Engineer: How does a nanobody grip a surface made largely of charged and polar side chains, which water already solvates well? The target is a YpoC-like domain-containing protein, and the site spans helices and loops.

Target sequence: MKEELIVLEASIDEAIKNRKMKQKENQQKIDRYYQLLIDILNEINEIDSTDRQLDYDKKPLNFNDRIEYFESHKYQYMGYEQIKTMMKEVLKLKAVHDLKKKK

Starting nanobody: QVQLQESGGGLVQAGDSLRLSCTTSGSTSSINYMGWFRQAPGEEREFGASISNSDYTRYADSVKGRFTISRDNAKNTVYLQMNSLKAEDTAVYYCAALRGFPTTRPKYWDYWGQGTQVTVSS

A model of the two together, with the target as the first chain:
């Protein structure tokens, strides 16, 4: 998961820089990135599902509005930047969760 | 404003393959996902597979590796290739379309076909 995320972000960053986001293969990377965000969010909330939930106890600030913004700008720089920012927040929440789990 | 029509259902034997088709018409530009659900007798409608506009696919664990969702945009058609069919795959199969975020929960899907029966005899 961490390794896939690093490779995926680098690949999406390059596609945006080179203006290649209309290609399906690059759009699939955004769809995969979204699914990774949801998977991690479900993990830290101890939800056994691949679906986004309507409500999360542990989540990024203003998550519902920000994910809606991502959807409205899907496959565009602005949408990717929003979800990348949310991923950073979710990864911080995961670090806290993983520390508590080890105790 | 979106119409979905399934075809390709029928009676087959266990181990057989079957290909379902779903044609779309109407105001399809707002559709983000197409999917296949199924409903066995006495059961609730359950997620089978979905495909995004980028052809990113998701599958229920029960069909992963045996079913393949695909699309042909020139024909406005989504397919479900079902291989290695089992008796437990017997169900009415529904094509569905979703304008919102991806989900496996049927209640959030916006448009539905009429369903096509698939029966797998042992």
């Amino acid at each position: 998961m961490k390794e896939e995320l690093i490779v995926l972000e680098a690949s999406i960053d390059e596609a945006i820089k080179n203006r290649k986001m209309k290609q399906k293969e690059n759009q699939q990377k955004i769809d995969r990135y979204y699914q990774l965000l949801i998977d991690i969010l479900n993990e830290i909330n101890e939800i056994d599902s691949t679906d986004r939930q309507l409500d999360y106890d542990k989540k990024p600030l203003n998550f519902n509005d920000r994910i809606e913004y991502f959807e409205s700008h899907k496959y565009q720089y602005m949408g990717y930047e929003q979800i990348k920012t949310m991923m950073k927040e979710v990864l911080k929440l995961k670090a806290v969760h993983d520390l508590k789990k080890k105790k | 404003q979106v119409q979905l029509q399934e075809s390709g259902g029928g009676l087959v034997q266990a181990g057989d393959s079957l290909r379902l088709s779903c044609t779309t018409s109407g105001s399809t530009s707002s559709i983000n996902y197409m999917g296949w659900f199924r409903q066995a007798p006495g059961e609730e409608r359950e997620f089978g597979a979905s495909i995004s506009n980028s052809d990113y696919t998701r599958y229920a664990d029960s069909v992963k590796g045996r079913f393949t969702i695909s699309r042909d945009n020139a024909k406005n058609t989504v397919y479900l290739q079902m291989n290695s069919l089992k008796a437990e795959d017997t169900a009415v199969y529904y094509c569905a379309a979703l304008r919102g975020f991806p989900t496996t929960r049927p209640k959030y899907w916006d448009y539905w076909g009429q369903g096509t029966q698939v029966t797998v005899s042992s």

Analyst: Its side chains have to repay that lost water through hydrogen bonds, charge pairing and packing. All structures and outcomes here are computed, and none is measured. Numbering runs sequentially along each chain, without an antibody scheme.

Engineer: Take R58->P in the binder's CDR2. The arginine hydrogen-bonds to target T50, including its backbone, and forms a salt bridge with D51.

Analyst: Predicted affinity decreases sharply, and no reliable pose emerges. Proline has neither the charge nor the hydrogen-bond donors that this target loop probably needs.

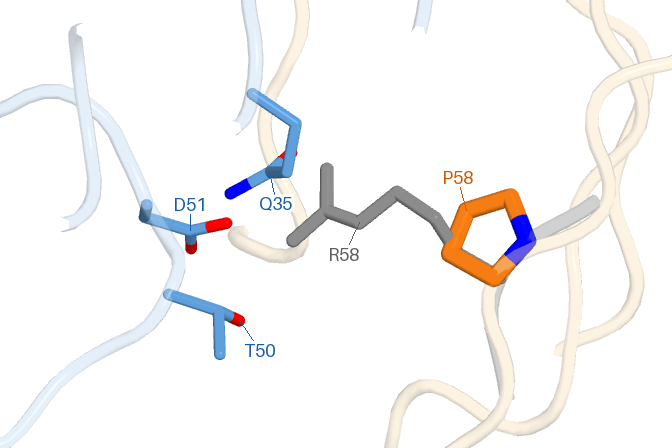
R58->P overlaid on the earlier pose near target T50 and D51, with the old side chain gray, the new one orange and target residues blue. Only one of the repeated predictions is pictured each time, with dashes for its possible hydrogen bonds; the discussion ignores those that don't recur across predictions.

Engineer: What about Y33->L, S54->Y, D55->Y and T103->Y together? On the target, CDR1's Y33 hydrogen-bonds to K74, CDR2's S54 to Q28 and D31, and CDR3's T103 to D51, while D55 pairs with K24.

Analyst: The calculation strongly disfavors this variant and cannot place it with confidence. Several polar contacts are at stake, so no single replacement can be blamed.

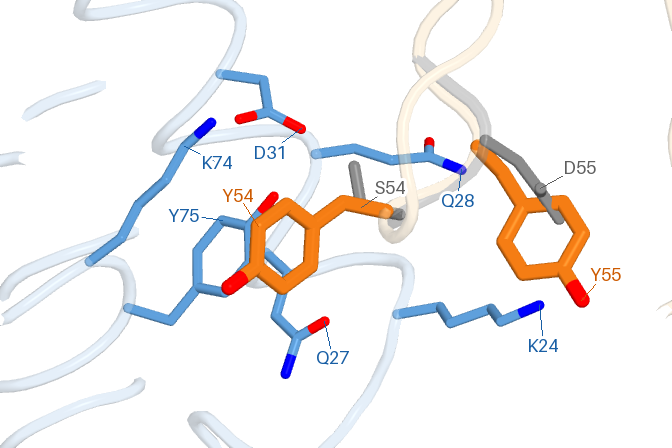
S54->Y and D55->Y overlaid on the earlier pose near target K24, Q28 and D31.

Engineer: Consider S52->L, S54->P, G100->S and Y108->D. Both CDR2 serines hydrogen-bond to target D31, while CDR3's G100 and Y108 just graze target E71 and L54.

Analyst: The predicted effect is strongly negative, with an uncertain pose. One possible cause is that proline and leucine add bulk beside D31 while offering it no hydrogen bond.

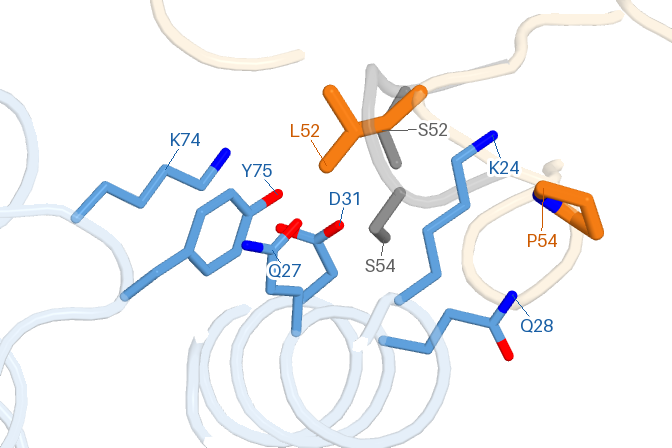
S54->P and S52->L overlaid on the earlier pose near target Q28 and D31.

Engineer: And F101->I alone? This CDR3 ring rests against target R52, I67, E68 and E71.

Analyst: Predicted affinity decreases, and the placement becomes doubtful. Isoleucine is still hydrophobic, so the missing feature may be a flat ring, which suits packing against arginine.

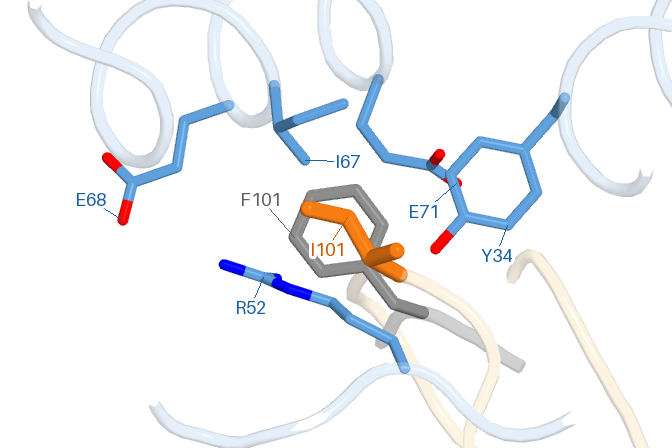
F101->I with target R52, I67, E68 and E71.

Engineer: Suppose we combine S52->N, S54->N, G100->N and F101->Q. The serines bond to target D31, G100 brushes E71, and F101 covers the patch around R52.

Analyst: The modelled interface deteriorates badly, leaving no dependable pose. Amides can hydrogen-bond, but may fit poorly in place of small residues or a ring.

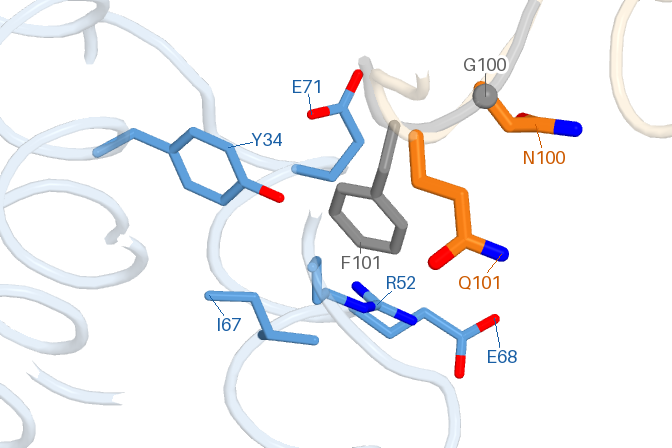
F101->Q and G100->N overlaid on the earlier pose near target R52 and E71.

Engineer: How do Y33->W, Y56->R, G100->D and R105->H fare? Y33 bonds to target K74, and CDR2's Y56 lies against target D31 and R32. G100 and CDR3's R105 only skim target E71 and D51.

Analyst: They are predicted to be highly deleterious together, and the binding mode is unresolved. Like charges could repel, with R56 near target R32 and D100 near target E71.

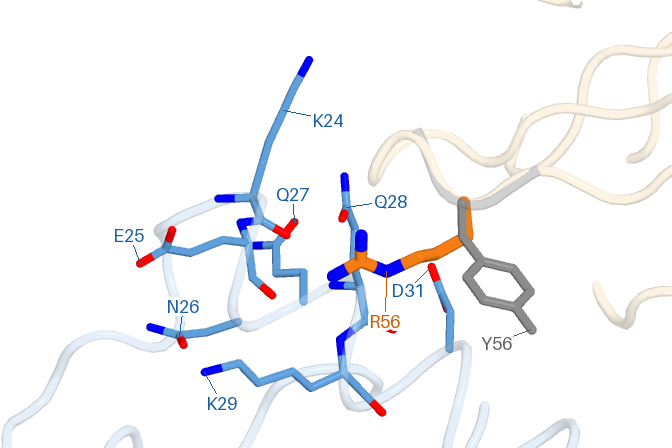
Y56->R overlaid on the earlier pose near target Q28 and D31.

Engineer: Then N32->D, N53->K, Y56->K and R58->Y? CDR1's N32 hydrogen-bonds to target E71, and CDR2's N53 grazes K24. Y56 packs against target D31 and R32, and R58 holds T50 and D51.

Analyst: Predicted affinity decreases steeply, with no trustworthy pose. The first three replacements each put a charge near a like one, and the fourth removes a salt bridge; any could contribute. The starting design remains the running best.

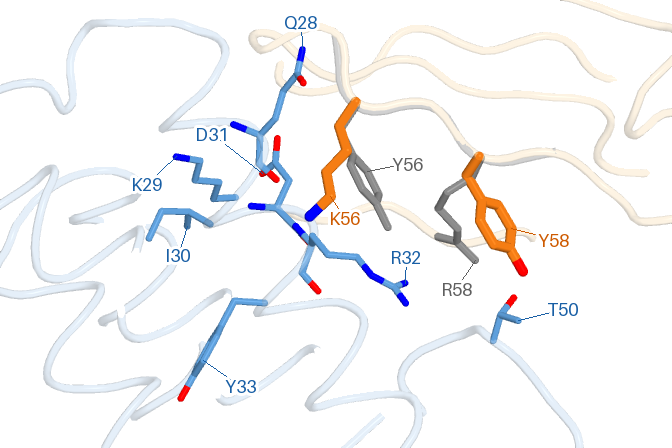
R58->Y and Y56->K overlaid on the earlier pose near target D31, R32 and T50.

Engineer: What of R58->K, F101->W, P102->I and Y108->F? R58 holds target T50 and D51, and F101 covers the R52 patch. In CDR3, P102 packs against target Y34, and Y108 brushes L54.

Analyst: The modelled interface improves greatly, and this variant becomes the running best. K58 keeps the arginine's bonds. W101 packs only against target R52, I102 grazes Y34, and F108 has no lasting contact. A broader ring against arginine might help, but the contacts don't explain the gain, and no replacement is isolated.

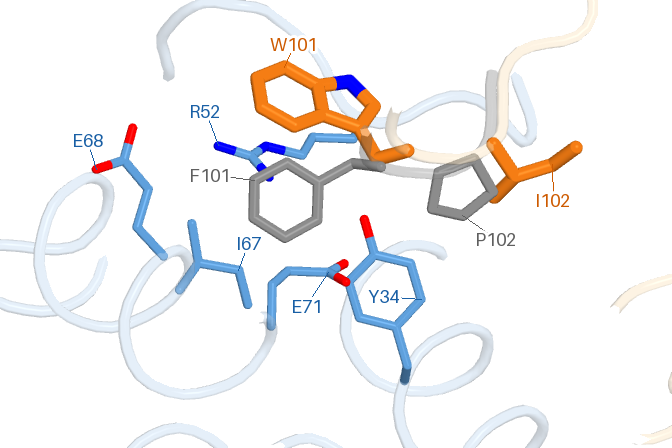
F101->W and P102->I with target Y34, R52 and E71.

Engineer: On that background, what does G100->S do? The glycine now makes no persistent target contact.

Analyst: The calculation disfavors it, so glycine stays. Serine makes no persistent contact either, although neighboring W101 gains packing against target E71. The contacts leave this unexplained; perhaps CDR3 needs glycine's backbone freedom.

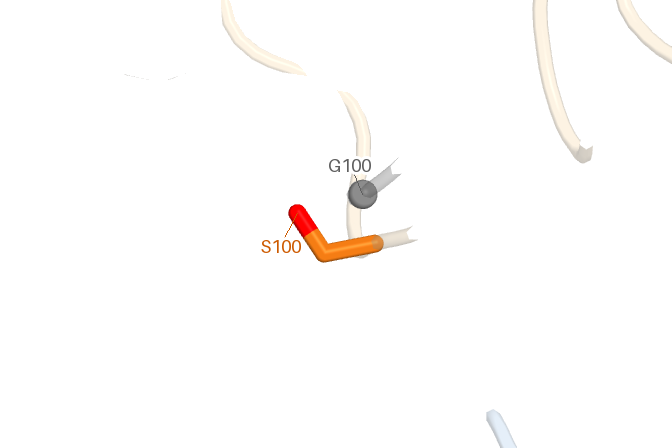
G100->S, with no target residue close enough to draw.

Engineer: Consider S52->Y, Y56->W, W101->K and T103->K. S52 and Y56 meet target D31, Y56 also touches R32, W101 lies on R52, and T103 bonds to D51.

Analyst: Predicted affinity decreases greatly, and the pose is unreliable. Lysine in place of a ring beside target R52 is one suspect, and crowding around D31 is another.

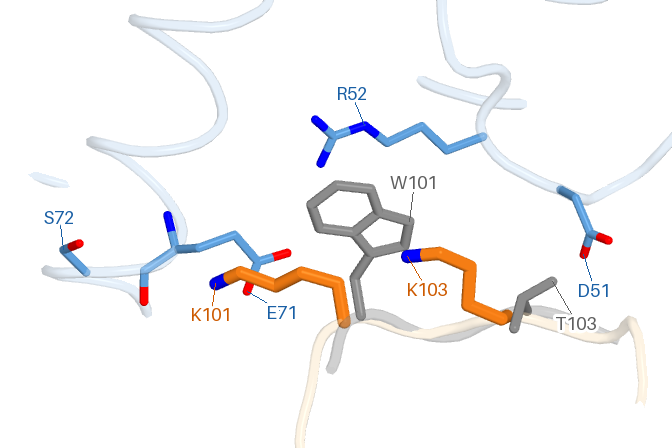
W101->K and T103->K overlaid on the earlier pose near target D51 and R52.

Engineer: What about Y56->N by itself, replacing the ring against target D31 and R32?

Analyst: The predicted effect is strongly negative, without a convincing pose. Asparagine is probably too short and polar to cover that helix face as tyrosine does.

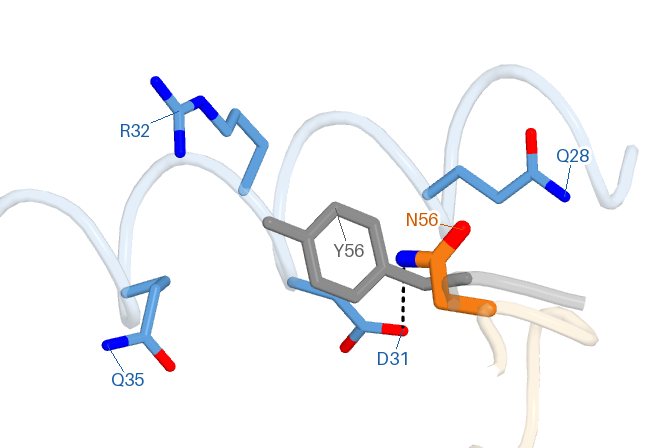
Y56->N with target Q28, D31, R32 and Q35.

Engineer: And Y33->G, where the binder's tyrosine hydrogen-bonds to target K74?

Analyst: It is predicted to be severely deleterious, and the placement is uncertain. Glycine loses both the hydroxyl and the ring, which may also support nearby binder loops.

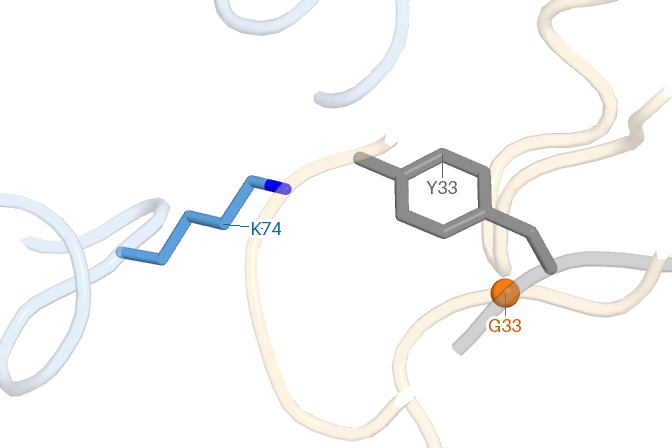
Y33->G with target K74.

Engineer: How about S52->G, where the serine hydrogen-bonds to target D31?

Analyst: Predicted affinity increases substantially, making this the running best. G52 has no stable target contact, but Y56 now also packs against target Q28. Removing the side chain plausibly lets CDR2 settle against the helix, while S54 still bonds to D31.

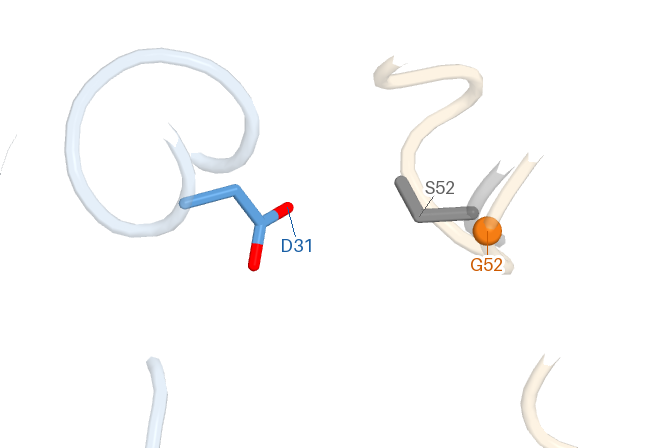
S52->G with target D31.

Engineer: What happens with D55->E? The aspartate forms a salt bridge with target K24.

Analyst: It is predicted to be neutral, so D55 stays. Glutamate keeps the bridge and adds packing against K24, suggesting that charge matters more than length.

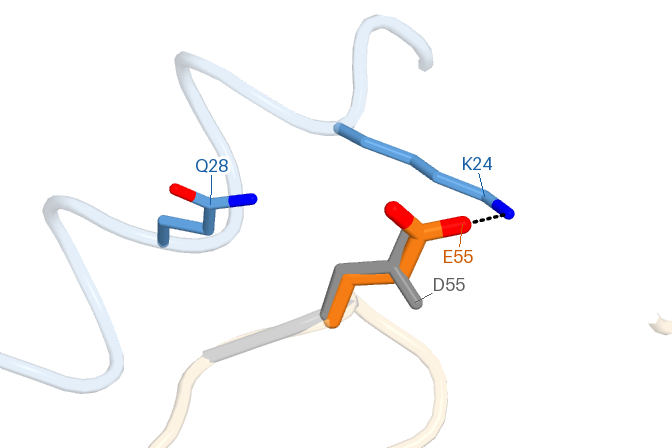
D55->E with target K24 and Q28.

Engineer: And D55->Y, at that same partner of target K24?

Analyst: The modelled interface deteriorates markedly, and no clear pose is found. Tyrosine cannot form the salt bridge that both acids make, which probably explains the difference.

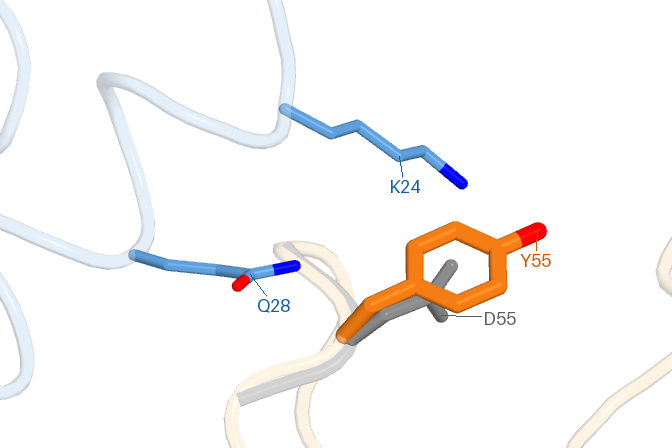
D55->Y overlaid on the earlier pose near target K24 and Q28.

Engineer: What about S54->H? The serine packs against target Q27 and Q28, bonding to Q28 through its backbone and also to D31.

Analyst: The calculation strongly disfavors it and gives no firm placement. The space probably fits only a small residue, consistent with the combined variants carrying tyrosine, proline or asparagine here.

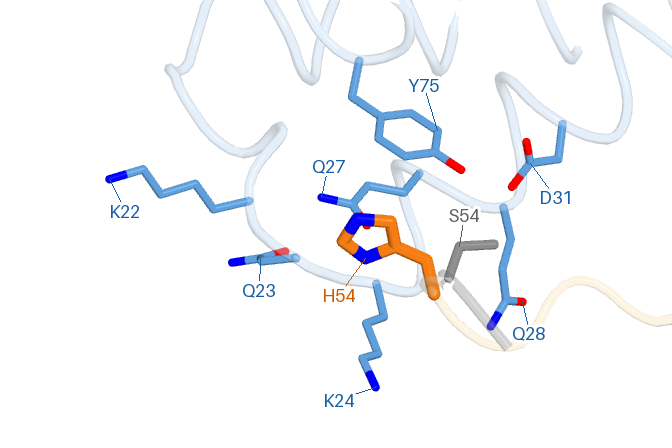
S54->H overlaid on the earlier pose near target Q27, Q28 and D31.

Engineer: Which design comes out best overall?

Analyst: The one carrying S52->G, R58->K, F101->W, P102->I and Y108->F. Its predicted affinity is far above the start's, and its modelled interface is confident.

Final nanobody: QVQLQESGGGLVQAGDSLRLSCTTSGSTSSINYMGWFRQAPGEEREFGASIGNSDYTKYADSVKGRFTISRDNAKNTVYLQMNSLKAEDTAVYYCAALRGWITTRPKFWDYWGQGTQVTVSS

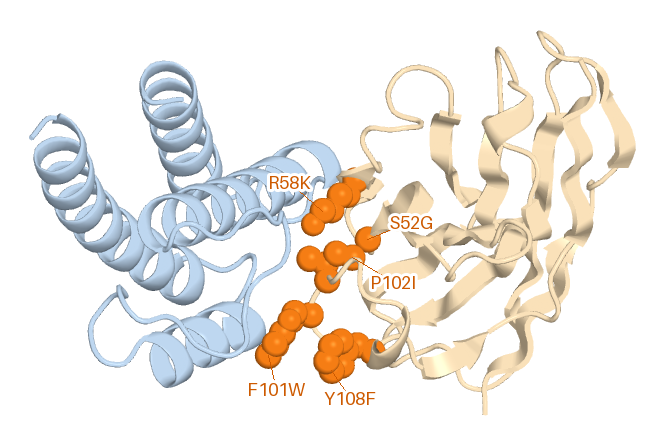
The final complex, with the target pale blue, the binder pale orange and side chains that differ from the start as orange spheres.

Engineer: So what does this target want from a binder?

Analyst: Along the target helix, the predictions favor binder glycine at 52, serine at 54 against Q27, Q28 and D31, an acid at 55 for K24, and tyrosine at 56 over Q28, D31 and R32. At the target's T50 and D51, they favor lysine or arginine at 58, with binder T103 and T104 also bonding to D51, though T104 is never varied. They also favor an aromatic ring at 101 against target R52 and L54, tyrosine at 33 for target K74, and glycine at 100.

They argue against bulk at 54, losing the charge at 55 or 58, and giving up the rings at 33, 56 or 101. Bulk at 52 and like charges facing each other also look risky, though that evidence comes only from combined replacements.